Designing an antibody against an Aureobasidium thioesterase domain-containing protein

A surface that mixes acidic, basic and nonpolar side chains poses an awkward problem, because a binder must cover the greasy parts while replacing the water it strips from the charges. A thioesterase domain-containing protein from Aureobasidium presented such a surface, made of loops and short helical stretches. All structures and binding effects described here were computed, not measured.

Target sequence: MPNPKDIPNPYEHPVYKDWAKKSPEERVKGLVEAHGTASEEPRFSDLLYHSTETSLPVQLLSVTQSSPTTASCTFTFKIPAYYTNGWSNMHGAAQTLIYDNLTTLALAPISKPGFWMLGGVSRVLDVKYLRPASVGEKVTVECEVVHVGRVQASLRGVMKDSKGRVLSTCEHDKTNIDPEVAKL

Starting antibody Fv: VH: EVQLVESGGGLVQPGGSLRLSCAASGFDISDYKMHWVRQAPGQGLEWVAYIYLKRGSTSYADSVKGRFTISADTSKNTAYLQMNSLRAEDTAVYYCARMKISLDIFTFEIPQAYWGQGTLVTVSS VL: DIQMTQSPSSLSASVGDRVTITCRASQSSSSGVAWYQQKPGKAPKLLIYSNSYLQSGVPSRFSGSRSGTDFTLTISSLQPEDFATYYCQQFNRGSRQYTFGQGTKVEIK

This is the structural model for those sequences.
């Protein structure tokens, strides 16, 4: 739940300034940048969004919105050692964290106050691990809004290596948590 | 309204000690990162320390590590800076501040900086 | 630890001039940069946070930007009330330390 200590209306958060006027790409890029400059305390998603001495953050490659309710976006990053298991492959839980974050960003193009602007909360994250994701490999994550309604959204993700081989897939179901917009 | 009031500054000999206080009102210090920042006469700003009670974390500038201790008393809504083994180069105005300089989209807290009026510490023989 | 090298140390400019102040971080791990204005005898005032977000009540002639490890504060048309010293500030998550640049004194001709 949003904390209203300093922002009683979550739609007035500075990250959403001029939201209706922003392009799909500007919205997704702005959220990636906000995550990259977020929190003055460590967070478990930090390596996804933050530059470190040894890694670069996720980069947005493209955003496409094909209708008011359908959108996709593609990201890329190089698999950092910090996310790996004991076999130098990306940990399955790290992949789940990546899908949780990146598929949610695909909602930004279709969002407005009261409708998925805050990203919702997850009900299901279903990840299938098909090939090893090796340390140092550059991967893409293709994210898609499959269906959105007022309450529920279905998102999909696919992670591929530099040769286009599918490393894993994700189905992500979410519930909208946006507060109701006051009429006047 | 947020207010921060520093006290405890004064004249002290090298090697001596002082404790600075920062009385906060208008917010609960347990929810925010509280800082000390100092400024020597005619010089720039130097960050000294922070305490963040919500996360149970503290941090110190290298120039004061081992000599200064930051603490807080939530029942008095007051932060403290215990300064030991003081040196002439510690002479400065000491500001207490509540600072947040990055957006945090997880908490909807707007970045802000609130400062006290400062308290002068003079370390001299 | 991240050092913030601020330039220039001082400058003189006329009312109406465009003024640019730069901070360079020694490493790319900064979590974002804030800019402060300080007038003599006063506590600093936050102008810009997270590289480019303008604090409430700060005139729109102030702007901030980032290019790699270079962070810039721009005053598009200098006003008489902009005489002050300006500081950048960053936070390093690894060391949990905040670092100010050494300051830039802006003098009005």
């Amino acid at each position: 739940m949003p904390n209203p200590k300093d922002i009683p209306n979550p739609y007035e958060h500075p990250v959403y300034k001029d939201w209706a006027k922003k392009s799909p790409e500007e919205r997704v890029k702005g959220l990636v940048e906000a995550h990259g400059t977020a929190s003055e305390e460590p967070r478990f998603s930090d390596l996804l969004y933050h530059s470190t001495e040894t890694s670069l953050p996720v980069q947005l490659l493209s955003v496409t919105q094909s209708s008011p309710t359908t959108a996709s976006c593609t990201f890329t990053f190089k698999i950092p050692a910090y996310y790996t298991n004991g076999w130098s492959n990306m940990h399955g839980a790290a992949q789940t964290l990546i899908y949780d974050n990146l598929t949610t960003l695909a909602l930004a193009p279709i969002s407005k106050p009261g409708f998925w602007m805050l990203g919702g909360v997850s009900r299901v994250l279903d990840v299938k691990y098909l090939r090893p994701a090796s340390v140092g490999e550059k991967v893409t994550v293709e994210c898609e809004v499959v269906h959105v309604g007022r309450v529920q959204a279905s998102l999909r993700g696919v992670m591929k290596d530099s040769k286009g081989r599918v490393l894993s897939t994700c189905e992500h179901d979410k519930t909208n948590i946006d507060p109701e917009v006051a009429k006047l | 309204e947020v207010q921060l009031v520093e006290s405890g500054g004064g004249l002290v000999q090298p090697g001596g000690s002082l404790r600075l206080s920062c009385a906060a009102s208008g917010f609960d210090i347990s929810d925010y990162k509280m800082h000390w920042v100092r400024q020597a006469p005619g010089q720039g700003l130097e960050w000294v320390a922070y305490i963040y009670l919500k996360r149970g974390s503290t941090s110190y500038a290298d120039s004061v590590k081992g000599r200064f201790t930051i603490s807080a008393d939530t029942s008095k809504n007051t932060a403290y800076l215990q300064m030991n083994s003081l040196r002439a180069e510690d002479t400065a105005v000491y500001y207490c501040a509540r600072m947040k300089i990055s957006l945090d989209i997880f908490t909807f807290e707007i970045p802000q900086a609130y400062w006290g009026q400062g308290t002068l510490v003079t370390v001299s023989s | 630890d991240i050092q913030m090298t601020q330039s220039p140390s001082s400058l003189s400019a006329s009312v109406g001039d465009r003024v640019t102040i730069t901070c360079r971080a020694s490493q790319s791990s900064s979590s974002g940069v804030a800019w402060y204005q300080q007038k003599p005898g006063k506590a600093p005032k936050l102008l810009i946070y997270s590289n480019s977000y303008l604090q409430s009540g700060v005139p729109s002639r102030f702007s901030g930007s980032r290019s790699g490890t270079d962070f810039t504060l721009t005053i598009s048309s200098l006003q008489p009330e902009d005489f002050a010293t300006y500081y950048c500030q960053q936070f390093n998550r690894g060391s949990r330390q905040y670092t100010f640049g050494q300051g830039t004194k802006v003098e009005i001709k």

HC and LC mark the binder's heavy and light chains, each numbered sequentially rather than by an antibody scheme. Residues without a chain label belong to the target.

The predicted outcome of phenylalanine in place of HC Glu109, with tryptophan in place of LC Tyr49, was essentially no change. The CDR-H3 glutamate had sat near the like charge of Asp6, whereas phenylalanine packed against Asp6 and Pro2. The framework tryptophan rested on Pro14. Hydrogen bonds from HC Lys33 and HC Ile101 to Glu40 disappeared, perhaps cancelling these gains, and the starting design stayed.

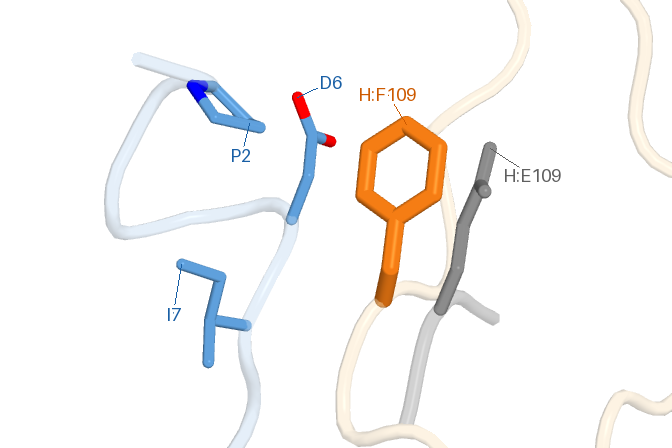
Phenylalanine in place of HC Glu109, with the old side chain gray, the new one orange, and target Pro2, Asp6 and Ile7 blue. Here and below, any dashes link polar atoms that lie close in one sampled model; the description keeps to bonds found in a majority of the models.

With asparagine in place of HC Ile101 and isoleucine in place of HC Phe108, the target was predicted to find a similar partner. Position 101 lost its backbone hydrogen bond to Glu40, and isoleucine traded the ring's broad contact, including Ile7, Pro10 and His13, for Pro8. A new salt bridge from HC Lys33 to Glu40 may have compensated. Neither replacement was kept.

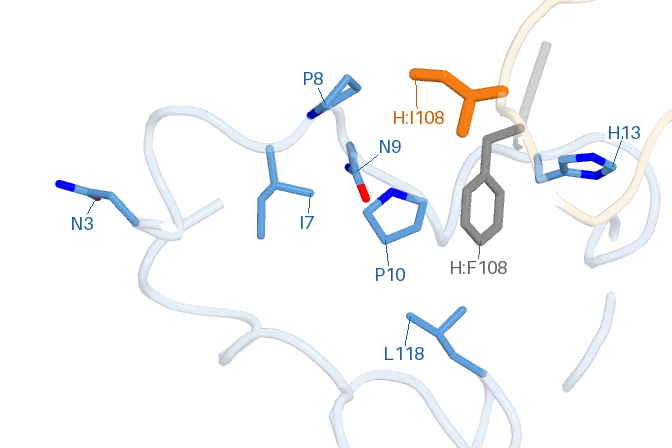
Isoleucine in place of HC Phe108, near target Ile7, Pro8, Pro10 and His13.

Introducing serine in place of HC Arg55 and asparagine in place of LC Tyr53 left predicted affinity about level, and both were dropped. Serine hydrogen-bonded to Glu41, giving up arginine's bond to the Pro42 backbone but escaping the like charge of Arg43. Asparagine only grazed Pro14, where tyrosine had packed.

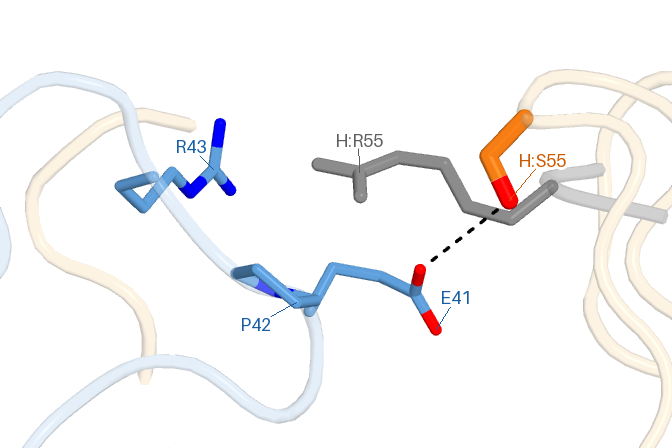
Serine in place of HC Arg55, beside target Glu41, Pro42 and Arg43.

The binder bearing threonine in place of both LC Ser28 and LC Ser31 was modelled to engage about as tightly as the best design so far. In CDR-L1, the first threonine brushed Ser51 and the second packed on Ala38. Two extra methyl groups apparently offered too little, and the serines stayed.

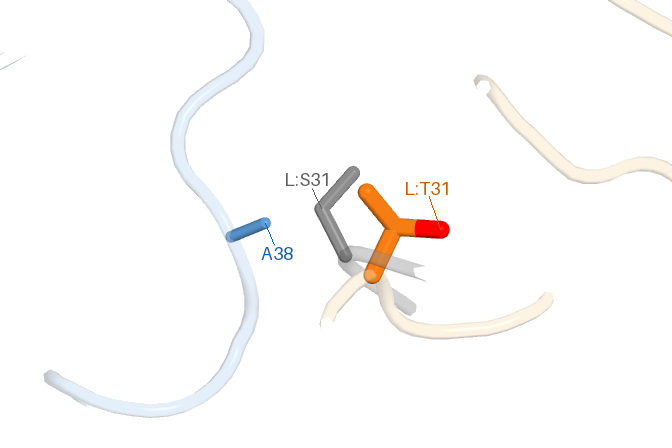
Threonine in place of LC Ser31, beside target Ala38.

For proline in place of HC Leu103, asparagine in place of HC Asp104 and glycine in place of LC Arg93, the prediction was looser binding, and the design was rejected. Leucine had covered His13 and Pro14, aspartate had lain against Ser39, and arginine had formed a salt bridge with Asp46 and hydrogen bonds to His50 and the Ser39 backbone. Glycine had no side chain to do that work, but without a reliable pose the cause remained uncertain.

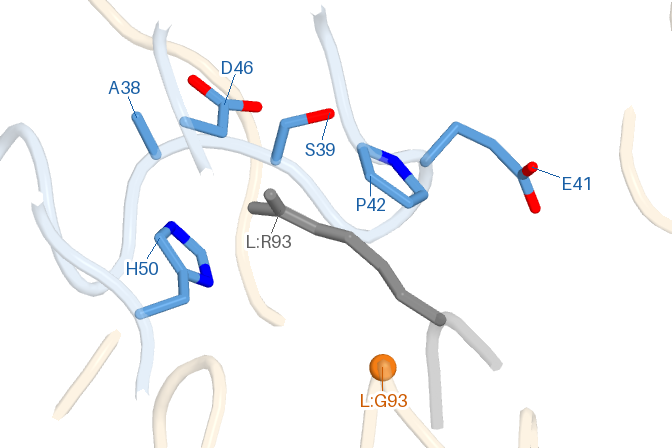
Glycine in place of LC Arg93, near target Ser39, Asp46 and His50.

The computed outcome of phenylalanine in place of both HC Asp104 and LC Tyr98 was a large loss, so neither was retained. The tyrosine had hydrogen-bonded to Glu40 through a hydroxyl that phenylalanine lacks, and position 104 exchanged a small acid for a bulky ring. Either could have mattered, since this complex could not be modelled with confidence.

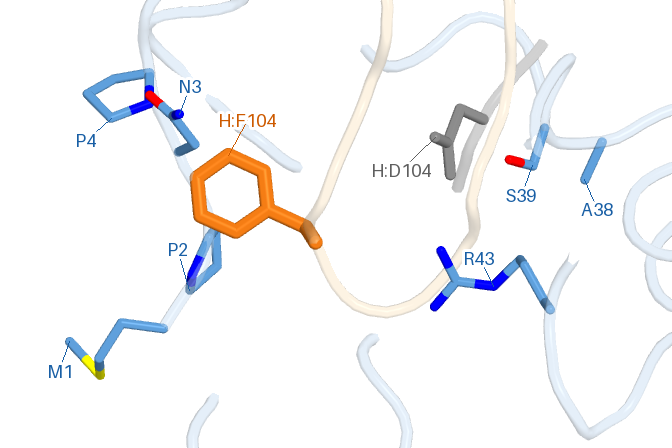
Phenylalanine in place of HC Asp104, laid onto the earlier pose near target Ala38, Ser39 and Arg43.

Given phenylalanine in place of HC Tyr50, leucine in place of HC Met99 and aspartate in place of LC Ser50, the binder was expected to be a largely unchanged partner. Old and new residues alike only skimmed Glu41, Glu40 and Thr37, respectively, which probably explained their indifference. The starting design remained the reference.

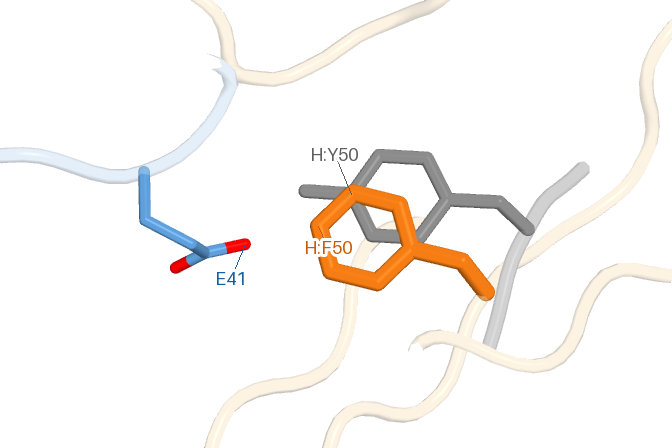
Phenylalanine in place of HC Tyr50, near target Glu41.

Introducing proline in place of LC Ser28 and histidine in place of LC Tyr53 kept computed affinity much the same, and neither was adopted. Position 28 made no lasting contact either way. Histidine, like asparagine earlier, largely withdrew from Pro14, suggesting that this CDR-L2 contact contributed little.

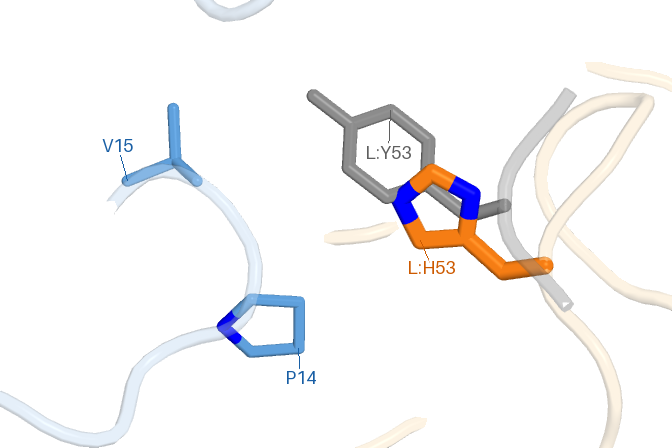
Histidine in place of LC Tyr53, near target Pro14 and Val15.

The binder bearing arginine in place of HC Tyr52 and glutamate in place of HC Phe106 was predicted to engage more tightly, and it became the best design so far. In CDR-H2, arginine added a salt bridge to Glu41, against which tyrosine had merely packed. In CDR-H3, glutamate gave up the ring's contact with His35 but formed a salt bridge with Arg43. Matching charges plausibly explained the gain, although the two contributions could not be separated.

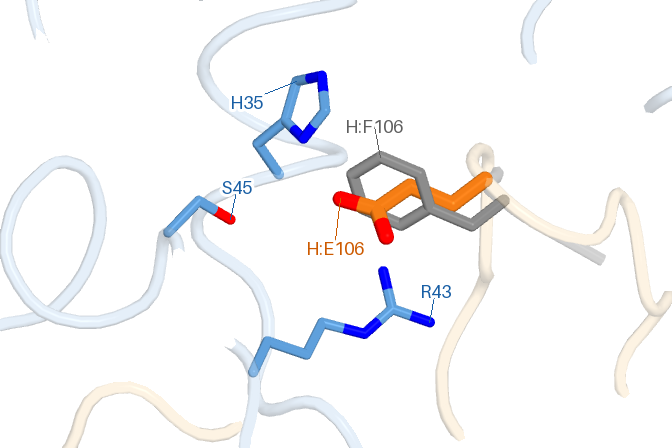
Glutamate in place of HC Phe106, near target His35, Arg43 and Ser45.

As for leucine in place of both HC Ile105 and HC Phe108, the model indicated tighter binding, and both were carried forward. Position 105 still packed on Val15, Ala34 and His35. Position 108 kept His13 and gained a backbone hydrogen bond to it, but left Ile7, Tyr16 and Leu118, while HC Leu103 left His13 and Pro14. The contacts did not readily explain the improvement.

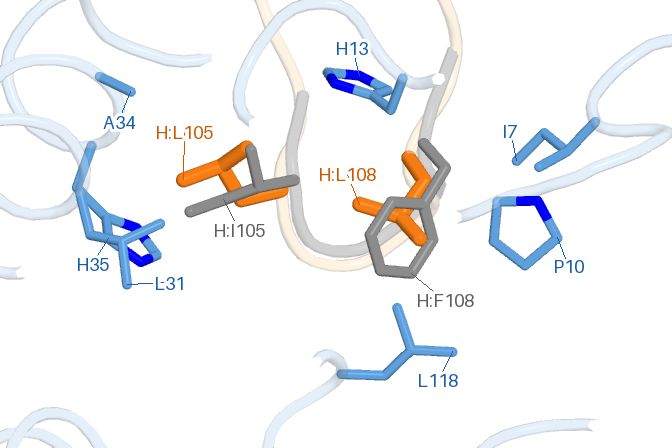
Leucines in place of HC Ile105 and HC Phe108, near target His13, Ala34 and His35.

The predicted outcome of leucine in place of HC Met99, with threonine in place of LC Ser31, was no appreciable change. As before, leucine hardly reached Glu40 and threonine packed on Ala38. Both were set aside.

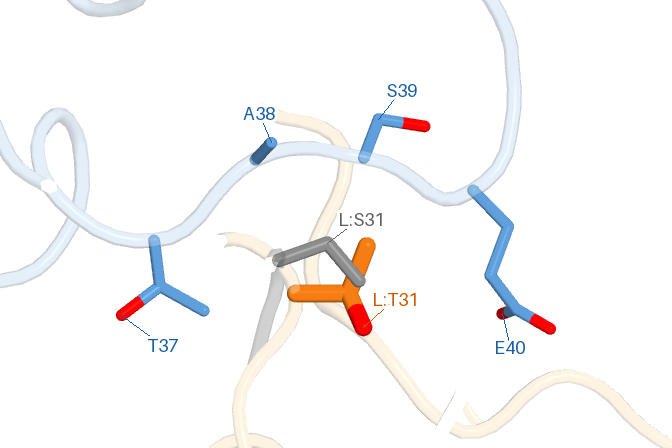
Threonine in place of LC Ser31, near target Thr37 and Ala38.

With arginine in place of HC Lys33 and tyrosine in place of both LC Ser30 and LC Phe91, the target was predicted to find a tighter partner. Arginine preserved lysine's hydrogen bond to the Glu40 backbone and added packing. LC Tyr30 lay against His50 and hydrogen-bonded to it through its own backbone, where serine had made no stable contact. LC Tyr91 still packed on Glu40, which gained a hydrogen bond from HC Ser102. Fuller coverage of Glu40 and His50 may have helped, and all three were kept together.

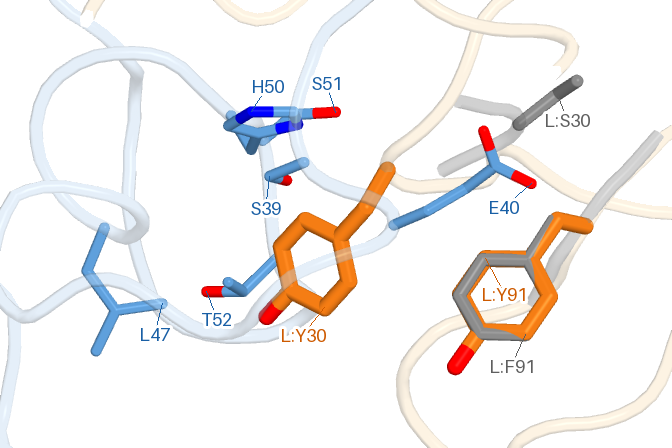
Tyrosines in place of LC Ser30 and LC Phe91, with the old binder laid onto the new pose, near target Glu40 and His50.

Introducing asparagine in place of HC Arg52, aspartate in place of HC Arg55 and glutamine in place of HC Glu106 lowered predicted affinity, and all were discarded. Both arginines had by then formed salt bridges with Glu41. Asparagine offered only a hydrogen bond, aspartate lost contact, and glutamine touched Arg43 without pairing with its charge. Neutral polar groups seemed poor substitutes for the ion pairs.

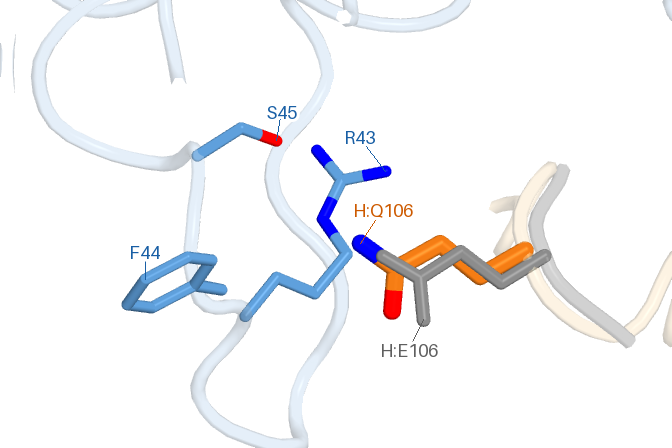
Glutamine in place of HC Glu106, near target Arg43, Phe44 and Ser45.

The binder bearing leucine in place of HC Arg52 and asparagine in place of LC Ser50 was computed to engage less tightly than the best design so far, which stood. Leucine scarcely met Glu41, and asparagine lost the hydrogen bond that serine had come to make with Thr37. A salt bridge between HC Asp104 and Arg43 also vanished. The result was again consistent with a preference for positive charge at position 52.

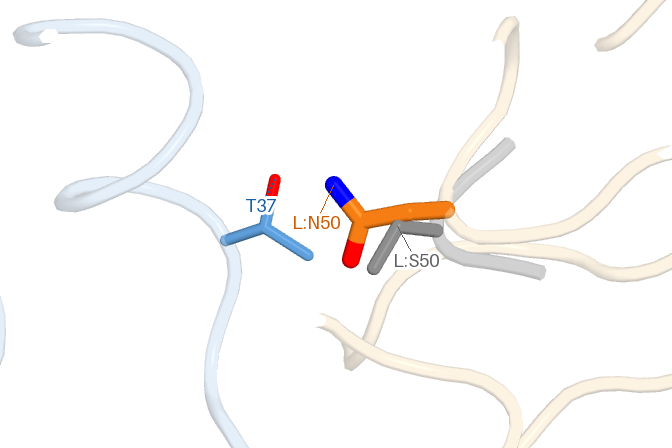
Asparagine in place of LC Ser50, beside target Thr37.

For histidine in place of HC Arg33, glycine in place of HC Arg55 and serine in place of HC Asp104, predicted binding was far looser, and none was kept. Histidine lost the hydrogen bond to the Glu40 backbone, while glycine and serine gave up salt bridges to Glu41 and Arg43, respectively. HC Ser102 also lost hydrogen bonds to Glu40. Weakening the grip on three nearby charged residues at once probably accounted for the size of the loss.

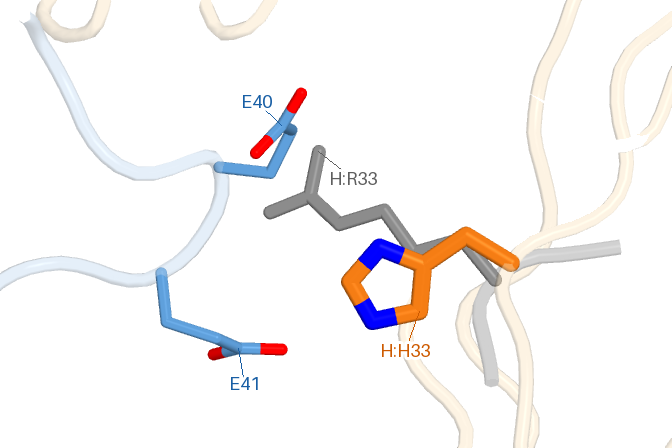
Histidine in place of HC Arg33, near target Glu40 and Glu41.

The best design overall carried HC Arg33, HC Arg52, HC Leu105, HC Glu106, HC Leu108, LC Tyr30 and LC Tyr91. Its interface was modelled confidently, and its predicted binding was far better than at the start.

Final design: VH: EVQLVESGGGLVQPGGSLRLSCAASGFDISDYRMHWVRQAPGQGLEWVAYIRLKRGSTSYADSVKGRFTISADTSKNTAYLQMNSLRAEDTAVYYCARMKISLDLETLEIPQAYWGQGTLVTVSS VL: DIQMTQSPSSLSASVGDRVTITCRASQSSYSGVAWYQQKPGKAPKLLIYSNSYLQSGVPSRFSGSRSGTDFTLTISSLQPEDFATYYCQQYNRGSRQYTFGQGTKVEIK

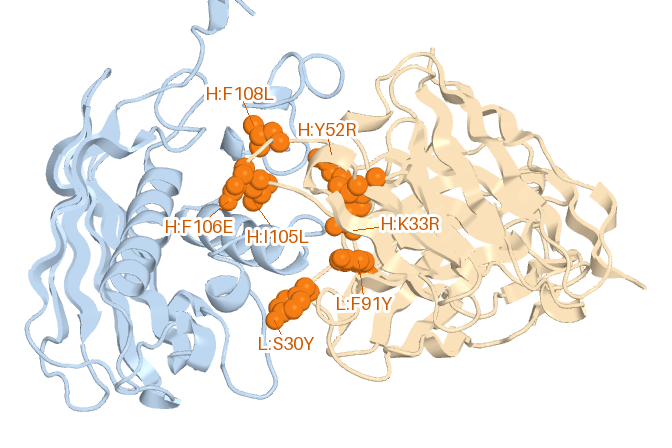
The whole final complex, with the target pale blue, the binder pale orange, and side chains differing from the start as orange spheres.

The predictions favored a binder that complemented the charged loop from Glu40 to Asp46. Glu40 was held by HC Lys100, the hydrogen bonds of HC Arg33, HC Ser102 and LC Tyr98, and the ring of LC Tyr91. Glu41 suited arginines at HC 52 and 55, although serine at 55 had been tolerated early on. Arg43 suited acids at HC 104 and 106, and Asp46 suited arginine at LC 93. Around this loop, the models favored leucines at HC 105 and 108 against Val15, Ala34, His35 and His13, and tyrosine at LC 30 against His50, whereas the replacements tried at LC 28, 31 and 53 made little difference. They argued against stripping charges or hydrogen-bond donors from the loop's partners, particularly at HC 52 and 104, though each such loss came alongside other replacements.